# Reading a nanobody interface with a yippee-like protein

The starting design is a 121-residue nanobody (VHH), and the prediction finds no reliable way to seat it on its target, a yippee-like protein from Dimargaritaceae. Every structure and outcome here is computed, with no input from binding experiments.

Target: MGMKHKVYMDPKAVYSCSHCETHFTVQSELVSKNFTGRHGAAYLFHTVANVYDGKPCERTMLTGDHIVCDLYCMGCMHIVGWKYIKAFTKTEKYKENKSILEISILNRPRK

Starting nanobody: QVQLVETGGGLVQPGGSLRLSCAASGFTFSDNQMGWARQVPGKGLEWVSYIKTDGSAKYQDSVKGRFTISRDNAKSTVYLQMNSLKPEDTAVYYCATPNYSYDTKRRGLSWGQGTQVTVSS

In silico complex, binder last:
């Protein structure tokens, strides 16, 4: 099984890698801007494409324990965020199967 | 089934050199990019370097100029030559290649079991 092709997205709506411009997701996938990553502000999205999933691991967060996997950019292999696999706290389950992208590594959509 | 086996780790003094090897099987090696990542104690994995099928290579800034990734398609092996080693290079080094992840049911990375590199006087 070979490596999948990168997904193309409309540039006016796209969030992309600031290092290599790989397209990750679009404005319509945005769930919340009220997150914090390792290096500042982070956004939660329904889906993120053109990444490799890292190994799932348990991570302790301010909102409780979660199982997450880091997301690696397919173009440059930098870690760009994480995907929530499981939230152990009932009020946090809305995060499951959604992905965080860290703003410090994003080019945001054009106006 | 993808198998990746790292060798060549060990204990070395600062300024020393090591050459890591990763023997790969279970996929068409020449059709896949290969990479190295490392896990520093108490931290998550971080990428170190990768090499594409055309031989072009990329490096994390902290290792650029000191590490060289290479591949030998005839031997299905990827190498990491590590020169001018520093204590902060101490980590378990993993070989990786893109592959379907049954754990996440998405595109992921297949990893080897890793090889310990320790840089200490």
């Amino acid at each position: 099984m070979g490596m999948k092709h990168k997904v193309y997205m409309d540039p006016k709506a796209v969030y992309s890698c600031s290092h290599c411009e790989t397209h990750f997701t679009v404005q319509s996938e945005l769930v919340s801007k009220n997150f914090t990553g390792r290096h500042g502000a982070a956004y939660l999205f329904h889906t993120v494409a053109n990444v490799y999933d890292g190994k799932p691991c348990e991570r302790t967060m301010l909102t409780g324990d979660h199982i997450v996997c880091d997301l690696y950019c397919m173009g440059c292999m930098h870690i760009v965020g994480w995907k929530y696999i499981k939230a152990f706290t009932k009020t946090e389950k809305y995060k499951e199967n959604k992905s965080i992208l860290e703003i410090s590594i994003l080019n945001r959509p054009r106006k | 089934q993808v198998q990746l086996v790292e060798t060549g780790g060990g204990l070395v003094q600062p300024g020393g050199s090591l050459r890591l090897s990763c023997a790969a099987s279970g996929f068409t090696f020449s059709d896949n990019q290969m990479g190295w990542a490392r896990q520093v104690p108490g931290k998550g994995l971080e990428w170190v370097s990768y090499i594409k099928t055309d031989g072009s290579a990329k490096y994390q800034d902290s290792v650029k100029g000191r590490f060289t990734i290479s591949r030998d398609n005839a031997k299905s092996t990827v190498y990491l030559q590590m020169n001018s080693l520093k204590p902060e290079d101490t980590a378990v080094y993993y070989c990786a290649t893109p592959n379907y992840s049954y754990d996440t049911k998405r595109r992921g990375l297949s990893w080897g079991q890793g090889t310990q590199v320790t840089v200490s006087s």

Residues are numbered sequentially along each chain, without an antibody numbering scheme. Each mutant is compared with the parent sequence, meaning the best design so far.

## 1. G108S

G108S, in CDR3, ranks worse than the parent sequence. Serine adds a small polar side chain and restricts the backbone, but neither version docks convincingly, so contacts cannot explain the result.

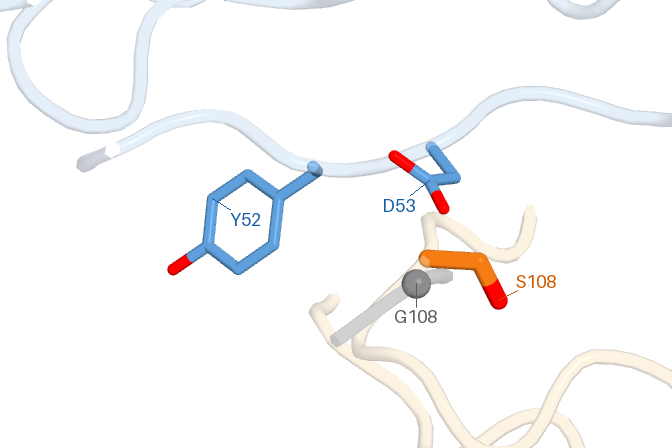
G108S with target Tyr52 and Asp53; close-ups show the old side chain in gray, the new in orange and target residues in blue. Throughout, dashed lines are the polar contacts of just the one model drawn; the discussion ignores those that don't recur across predictions.

## 2. L109I

Next door, L109I is computed to be unfavorable. Isoleucine keeps the hydrophobic bulk but branches closer to the backbone. Again, there is no dependable pose to interpret.

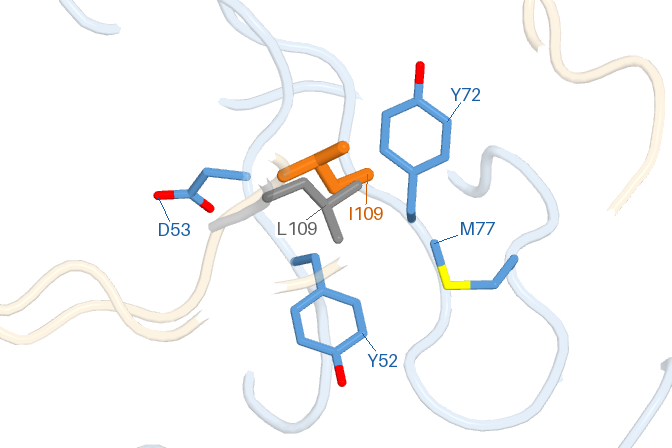
L109I with target Tyr52, Asp53, Tyr72 and Met77.

## 3. Y50H and R107W

Y50H in CDR2 and R107W in CDR3 together rank better, and a defined pose emerges. The nanobody's Trp107 rests against target Tyr52 and Met74 and forms a backbone-to-backbone hydrogen bond with Asp53, while its His50 grazes target Met77. An indole ring plausibly suits this aromatic and methionine surface, though the credit belongs to the pair. Both mutations carry forward.

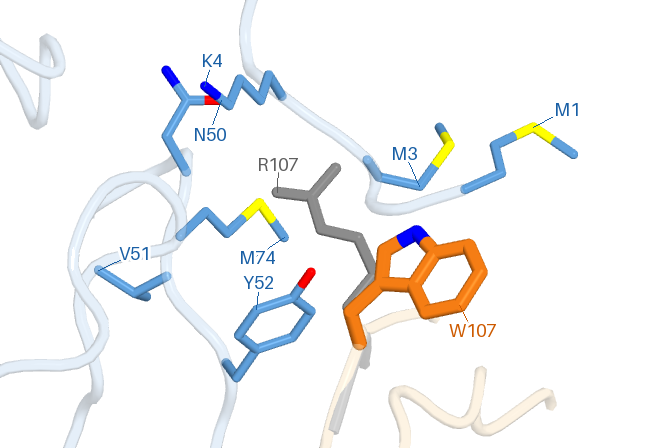
R107W with nearby target residues, including Met3, Val51, Tyr52 and Met74.

## 4. L109V

L109V is strongly disfavored by the calculation. In the parent sequence, Leu109 nestles among target Tyr52, Tyr72 and Met77, and its backbone hydrogen-bonds to that of Asp53. With valine, the pose becomes uncertain. Since isoleucine also ranks lower, leucine's reach and shape probably matter as well as its hydrophobicity.

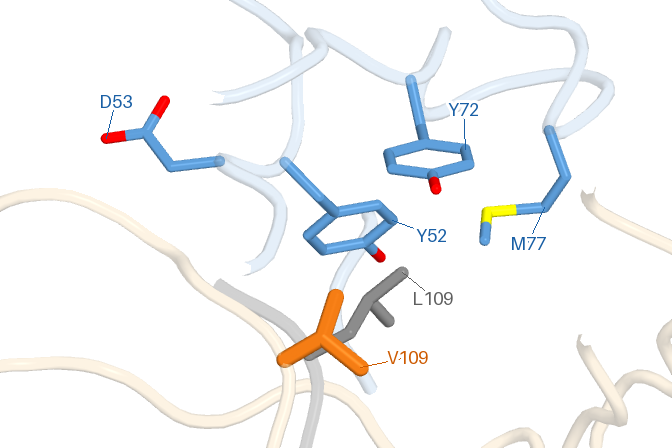
L109V with target Tyr52, Asp53, Tyr72 and Met77.

## 5. G108Q

G108Q is expected to enhance affinity and joins the parent sequence. Glycine only brushes target Tyr52 and Asp53, whereas glutamine lies against Asp53. A long, neutral polar side chain may cover this acidic residue comfortably. The earlier serine is shorter, but it also appears in a different background, so the comparison is loose.

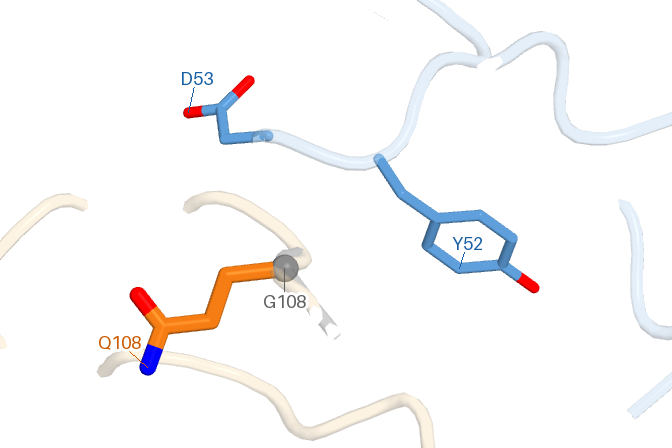
G108Q with target Tyr52 and Asp53.

## 6. P98L

P98L, in CDR3, ranks far worse. The nanobody's proline sits against target Tyr52, and leucine leaves no trustworthy pose. The larger side chain may crowd the tyrosine or reshape the loop.

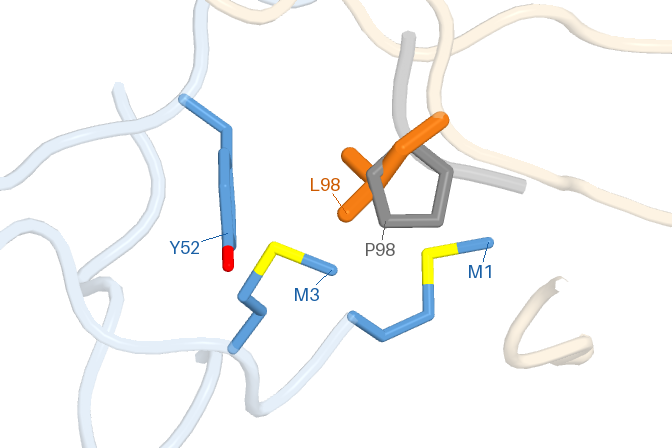
P98L with target Met1, Met3 and Tyr52.

## 7. K58N

The calculation favors K58N, in CDR2, and it is retained. Lysine makes only glancing contact with target Gly75, and asparagine has no lasting partner. Removing a positive charge at the rim might help, but the contacts do not account for the gain.

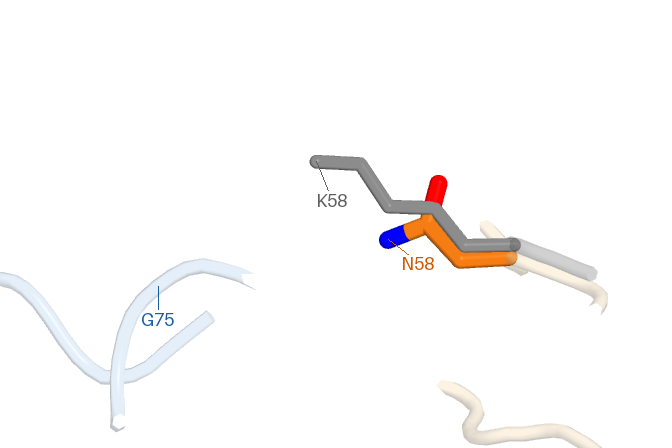
K58N with target Gly75.

## 8. P98D and L109G

Combining P98D with L109G is computed to be highly unfavorable, and no clear pose remains. Aspartate puts a charge where proline met target Tyr52, while glycine removes the side chain that lay among Tyr52, Tyr72 and Met77. Either could be responsible.

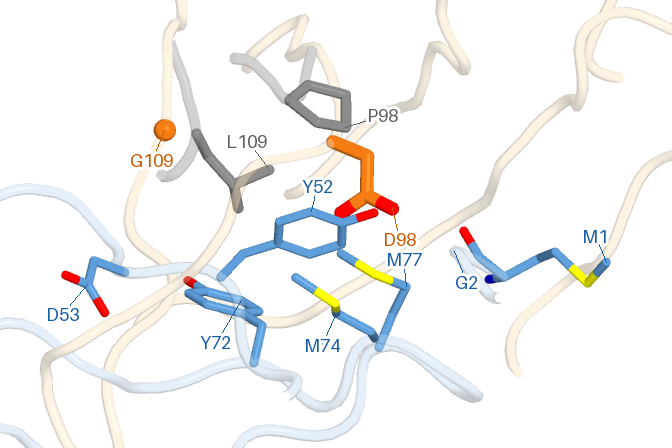
P98D and L109G laid onto the earlier design's pose, with target residues including Tyr52, Tyr72 and Met77.

## 9. Q33F, P98G, S101N and D103K

The mutant bearing Q33F, P98G, S101N and D103K ranks better and becomes the parent sequence. In CDR1, Gln33 gives up a hydrogen bond to the backbone of target Met1, and Phe33 instead presses against target Met3 and Tyr52.

In CDR3, Gly98 touches that tyrosine more lightly than proline does, and positions 101 and 103 have no persistent contact before or after. The nanobody's unchanged Arg106 gains packing against target Lys83. Phenylalanine may usefully extend the hydrophobic contact, but no single mutation can claim the improvement.

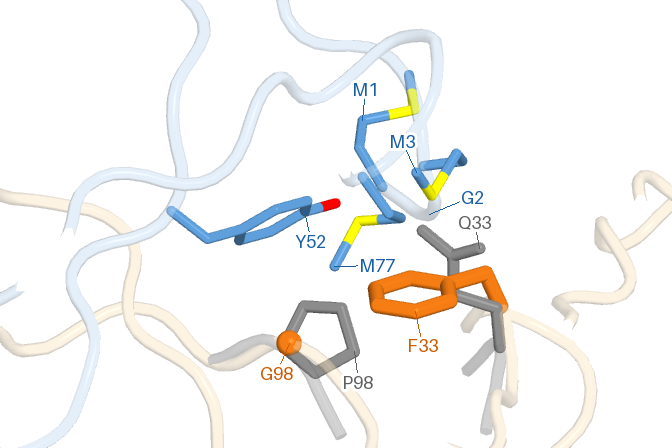
Q33F and P98G with target Met1, Gly2, Met3, Tyr52 and Met77.

## 10. N32T

N32T, in CDR1, leaves the ranking essentially unchanged and is not adopted. Asparagine's faint contact with target Met1 disappears, as does the packing of nanobody Phe33 on target Met3. These contacts with the target's N-terminus seem to contribute little.

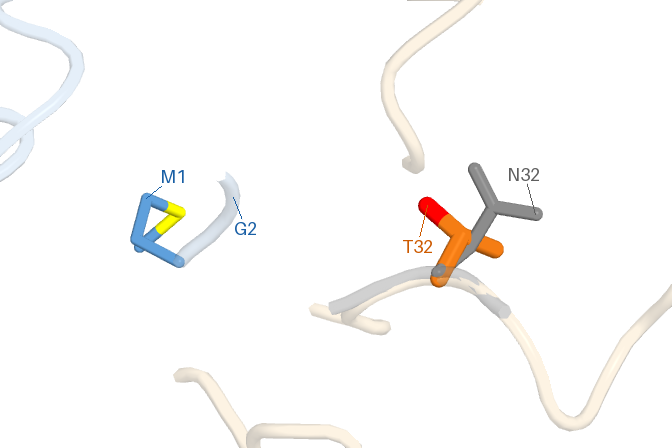
N32T with target Met1 and Gly2.

## 11. D31K, G98S, R106F and L109W

D31K, G98S, R106F and L109W together are expected to reduce affinity sharply, and the pose is lost. In the parent sequence, Asp31 skims target Met1 and Gly2, and Gly98 skims Tyr52. Arg106 does much more: it forms a salt bridge with target Asp53, hydrogen-bonds to the Val48 backbone, and packs against Asp53 and Lys83, despite the lysine's like charge.

Phenylalanine cannot supply those polar bonds, and tryptophan may overfill the space around Leu109. The individual costs cannot be separated.

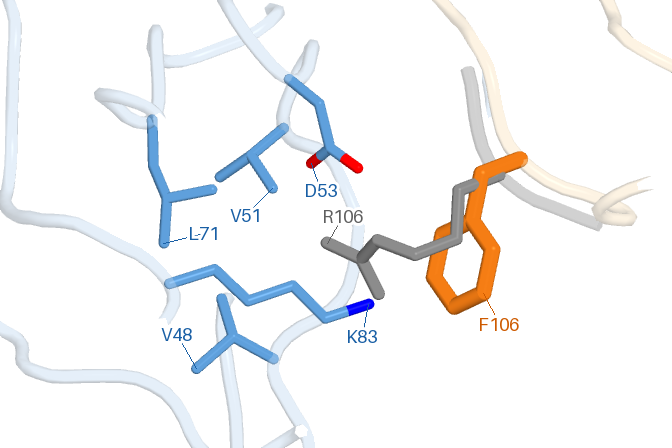
R106F laid onto the earlier design's pose, with target Val48, Val51, Asp53, Leu71 and Lys83.

## 12. R106K and L109Y

The pair R106K and L109Y ranks much worse, with no reliable docking. Lysine keeps the charge but lacks the broad guanidinium group with which arginine can engage both target Asp53 and the Val48 backbone. Tyrosine brings a ring and hydroxyl into leucine's hydrophobic site. Either mismatch may be enough.

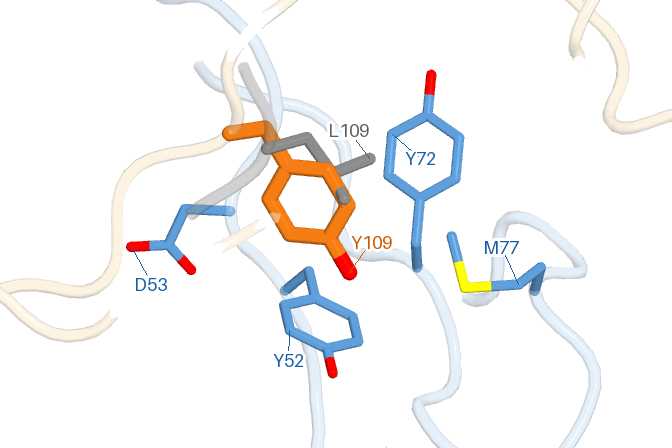
L109Y laid onto the earlier design's pose, with target Tyr52, Asp53, Tyr72 and Met77.

## 13. R106W

R106W alone is heavily disfavored by the calculation. Trp106 finds new partners, packing on target Ala49 and hydrogen-bonding to the Val51 backbone, but it gives up the contacts with Val48, Asp53 and Lys83. This isolates the value of arginine, and suggests that its salt bridge and hydrogen bond outweigh aromatic bulk here.

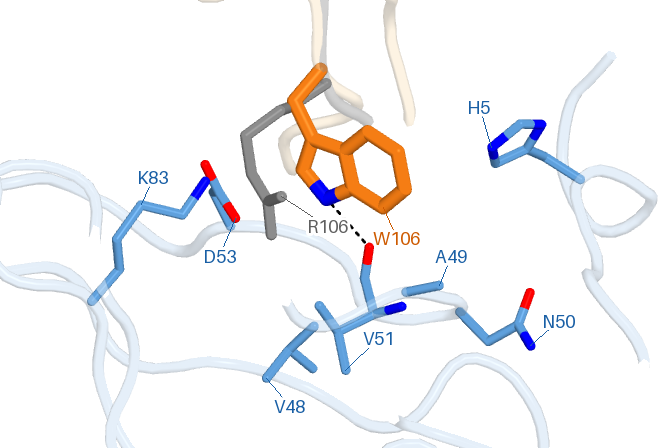
R106W with target residues including Val48, Ala49, Val51, Asp53 and Lys83.

## 14. N32Y, R106D, W107V and Q108D

With N32Y, R106D, W107V and Q108D, the mutant ranks far worse and has no settled pose. Two aspartates replace residues that lie against target Asp53, inviting repulsion. Valine removes the ring that spans target His5, Tyr52 and Met74, and tyrosine adds bulk near Met1. Any of these could contribute.

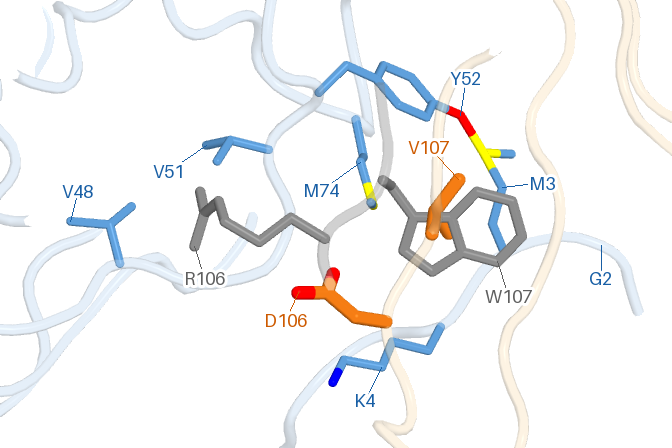
W107V and R106D with target residues including Val48, Val51, Tyr52 and Met74.

## 15. A57T

A57T, in CDR2, is computed to be roughly neutral, so the parent sequence stays. Neither residue holds a contact with the target, which fits the lack of effect.

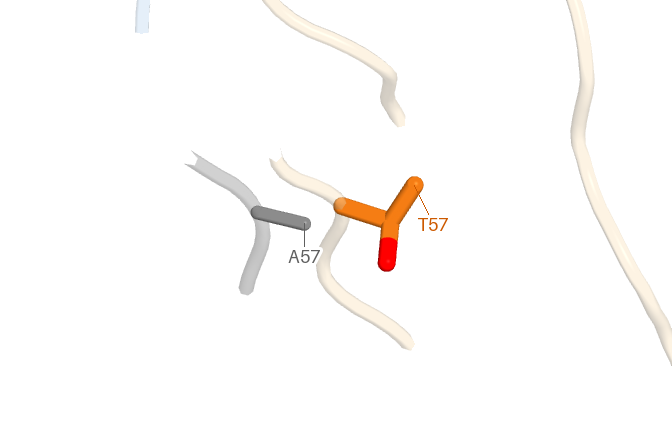
A57T, with no target residue close enough to be drawn.

## 16. D31E, F33N, T53S and R106F

The calculation strongly disfavors D31E, F33N, T53S and R106F in combination. The pose shifts, and nanobody Trp107 picks up target Gly2. Glu31 brushes target Met1 and Lys4 instead of Met1 and Gly2, while Ser53 loses threonine's light touch on Gly2.

The likelier costs lie elsewhere. Asn33 leaves target Tyr52 and scarcely reaches Met3, and Phe106 only grazes target Asp53 and Lys83, without arginine's polar bonds.

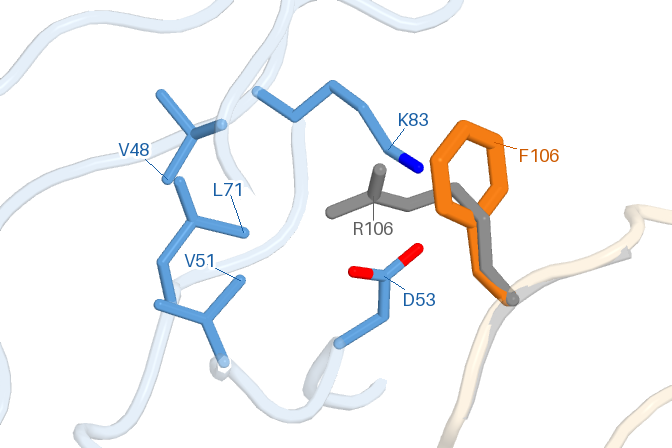
R106F with target Val48, Val51, Asp53, Leu71 and Lys83.

## 17. F33W and W107R

F33W with W107R is computed to be very unfavorable. Trp33 keeps target Met3 and Tyr52, adding packing on Met77 and a hydrogen bond to Tyr52. Arg107 keeps target Tyr52, Met74 and the Asp53 backbone bond, and hydrogen-bonds to His5 instead of packing on it.

The contacts do not explain so large a drop. Burying arginine's charge or accommodating the bigger ring may carry a cost, so more contacts need not mean a better design.

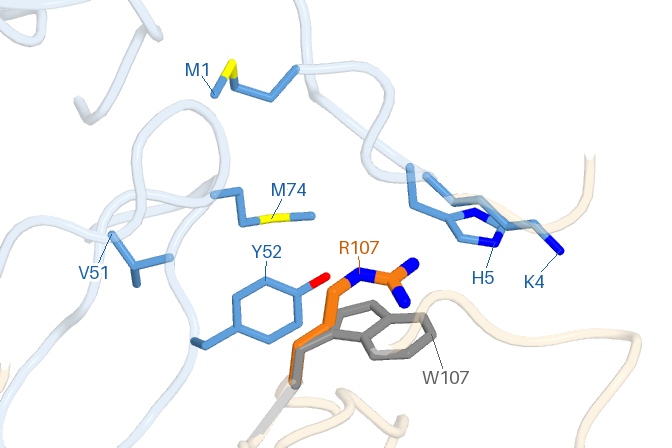
W107R with target residues including His5, Tyr52 and Met74.

## 18. F33N, H50I, R106N and W107L

F33N, H50I, R106N and W107L are together expected to reduce affinity greatly, and no credible pose survives. The nanobody loses both rings that meet target Tyr52 from positions 33 and 107, the histidine resting on Met3 and Met77, and the salt bridge to Asp53. The smaller replacements presumably cannot maintain the interface.

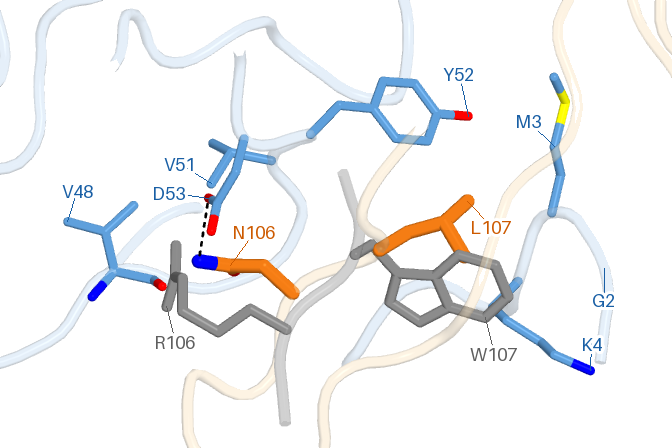
W107L and R106N with target residues including Val48, Tyr52 and Asp53.

## What this target wants

The best design is mutant 9, which carries Q33F, Y50H, K58N, P98G, S101N, D103K, R107W and G108Q. It ranks far better than the start, though its predicted interface is only moderately confident.

Final nanobody: QVQLVETGGGLVQPGGSLRLSCAASGFTFSDNFMGWARQVPGKGLEWVSHIKTDGSANYQDSVKGRFTISRDNAKSTVYLQMNSLKPEDTAVYYCATGNYNYKTKRWQLSWGQGTQVTVSS

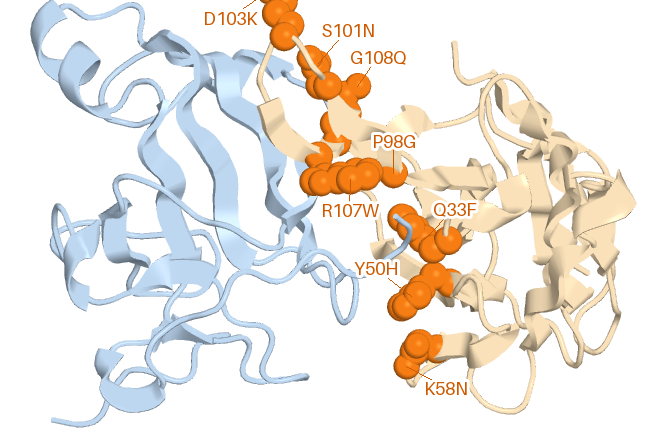
The final complex, with the target in pale blue, the nanobody in pale orange and side chains that differ from the start as orange spheres.

The predictions favor a CDR3 that lies along the target strand bearing Tyr52 and Asp53, with nanobody residues 107 and 109 hydrogen-bonding to the Asp53 backbone. They favor arginine at 106 for its polar bonds, tryptophan's broad ring at 107, neutral glutamine at 108, and leucine at 109 among target Tyr52, Tyr72 and Met77. Single mutations support the choices at 106, 108 and 109; the evidence for 107 comes from combinations.

Around this core, the model places nanobody Phe33, His50 and Lys52 against target Met3, with Phe33 also on Tyr52 and His50 on Met77. Framework Trp47 and Trp111 cover target Met77 and Tyr72, respectively, although neither is ever varied. Nanobody positions 32 and 57 tolerate threonine.

The calculations argue against replacing Arg106 or Leu109, and against leucine at 98, where the compact proline or glycine is accommodated. Less directly, they discourage removing the aromatic rings at 33 and 107 or placing acidic side chains beside target Asp53.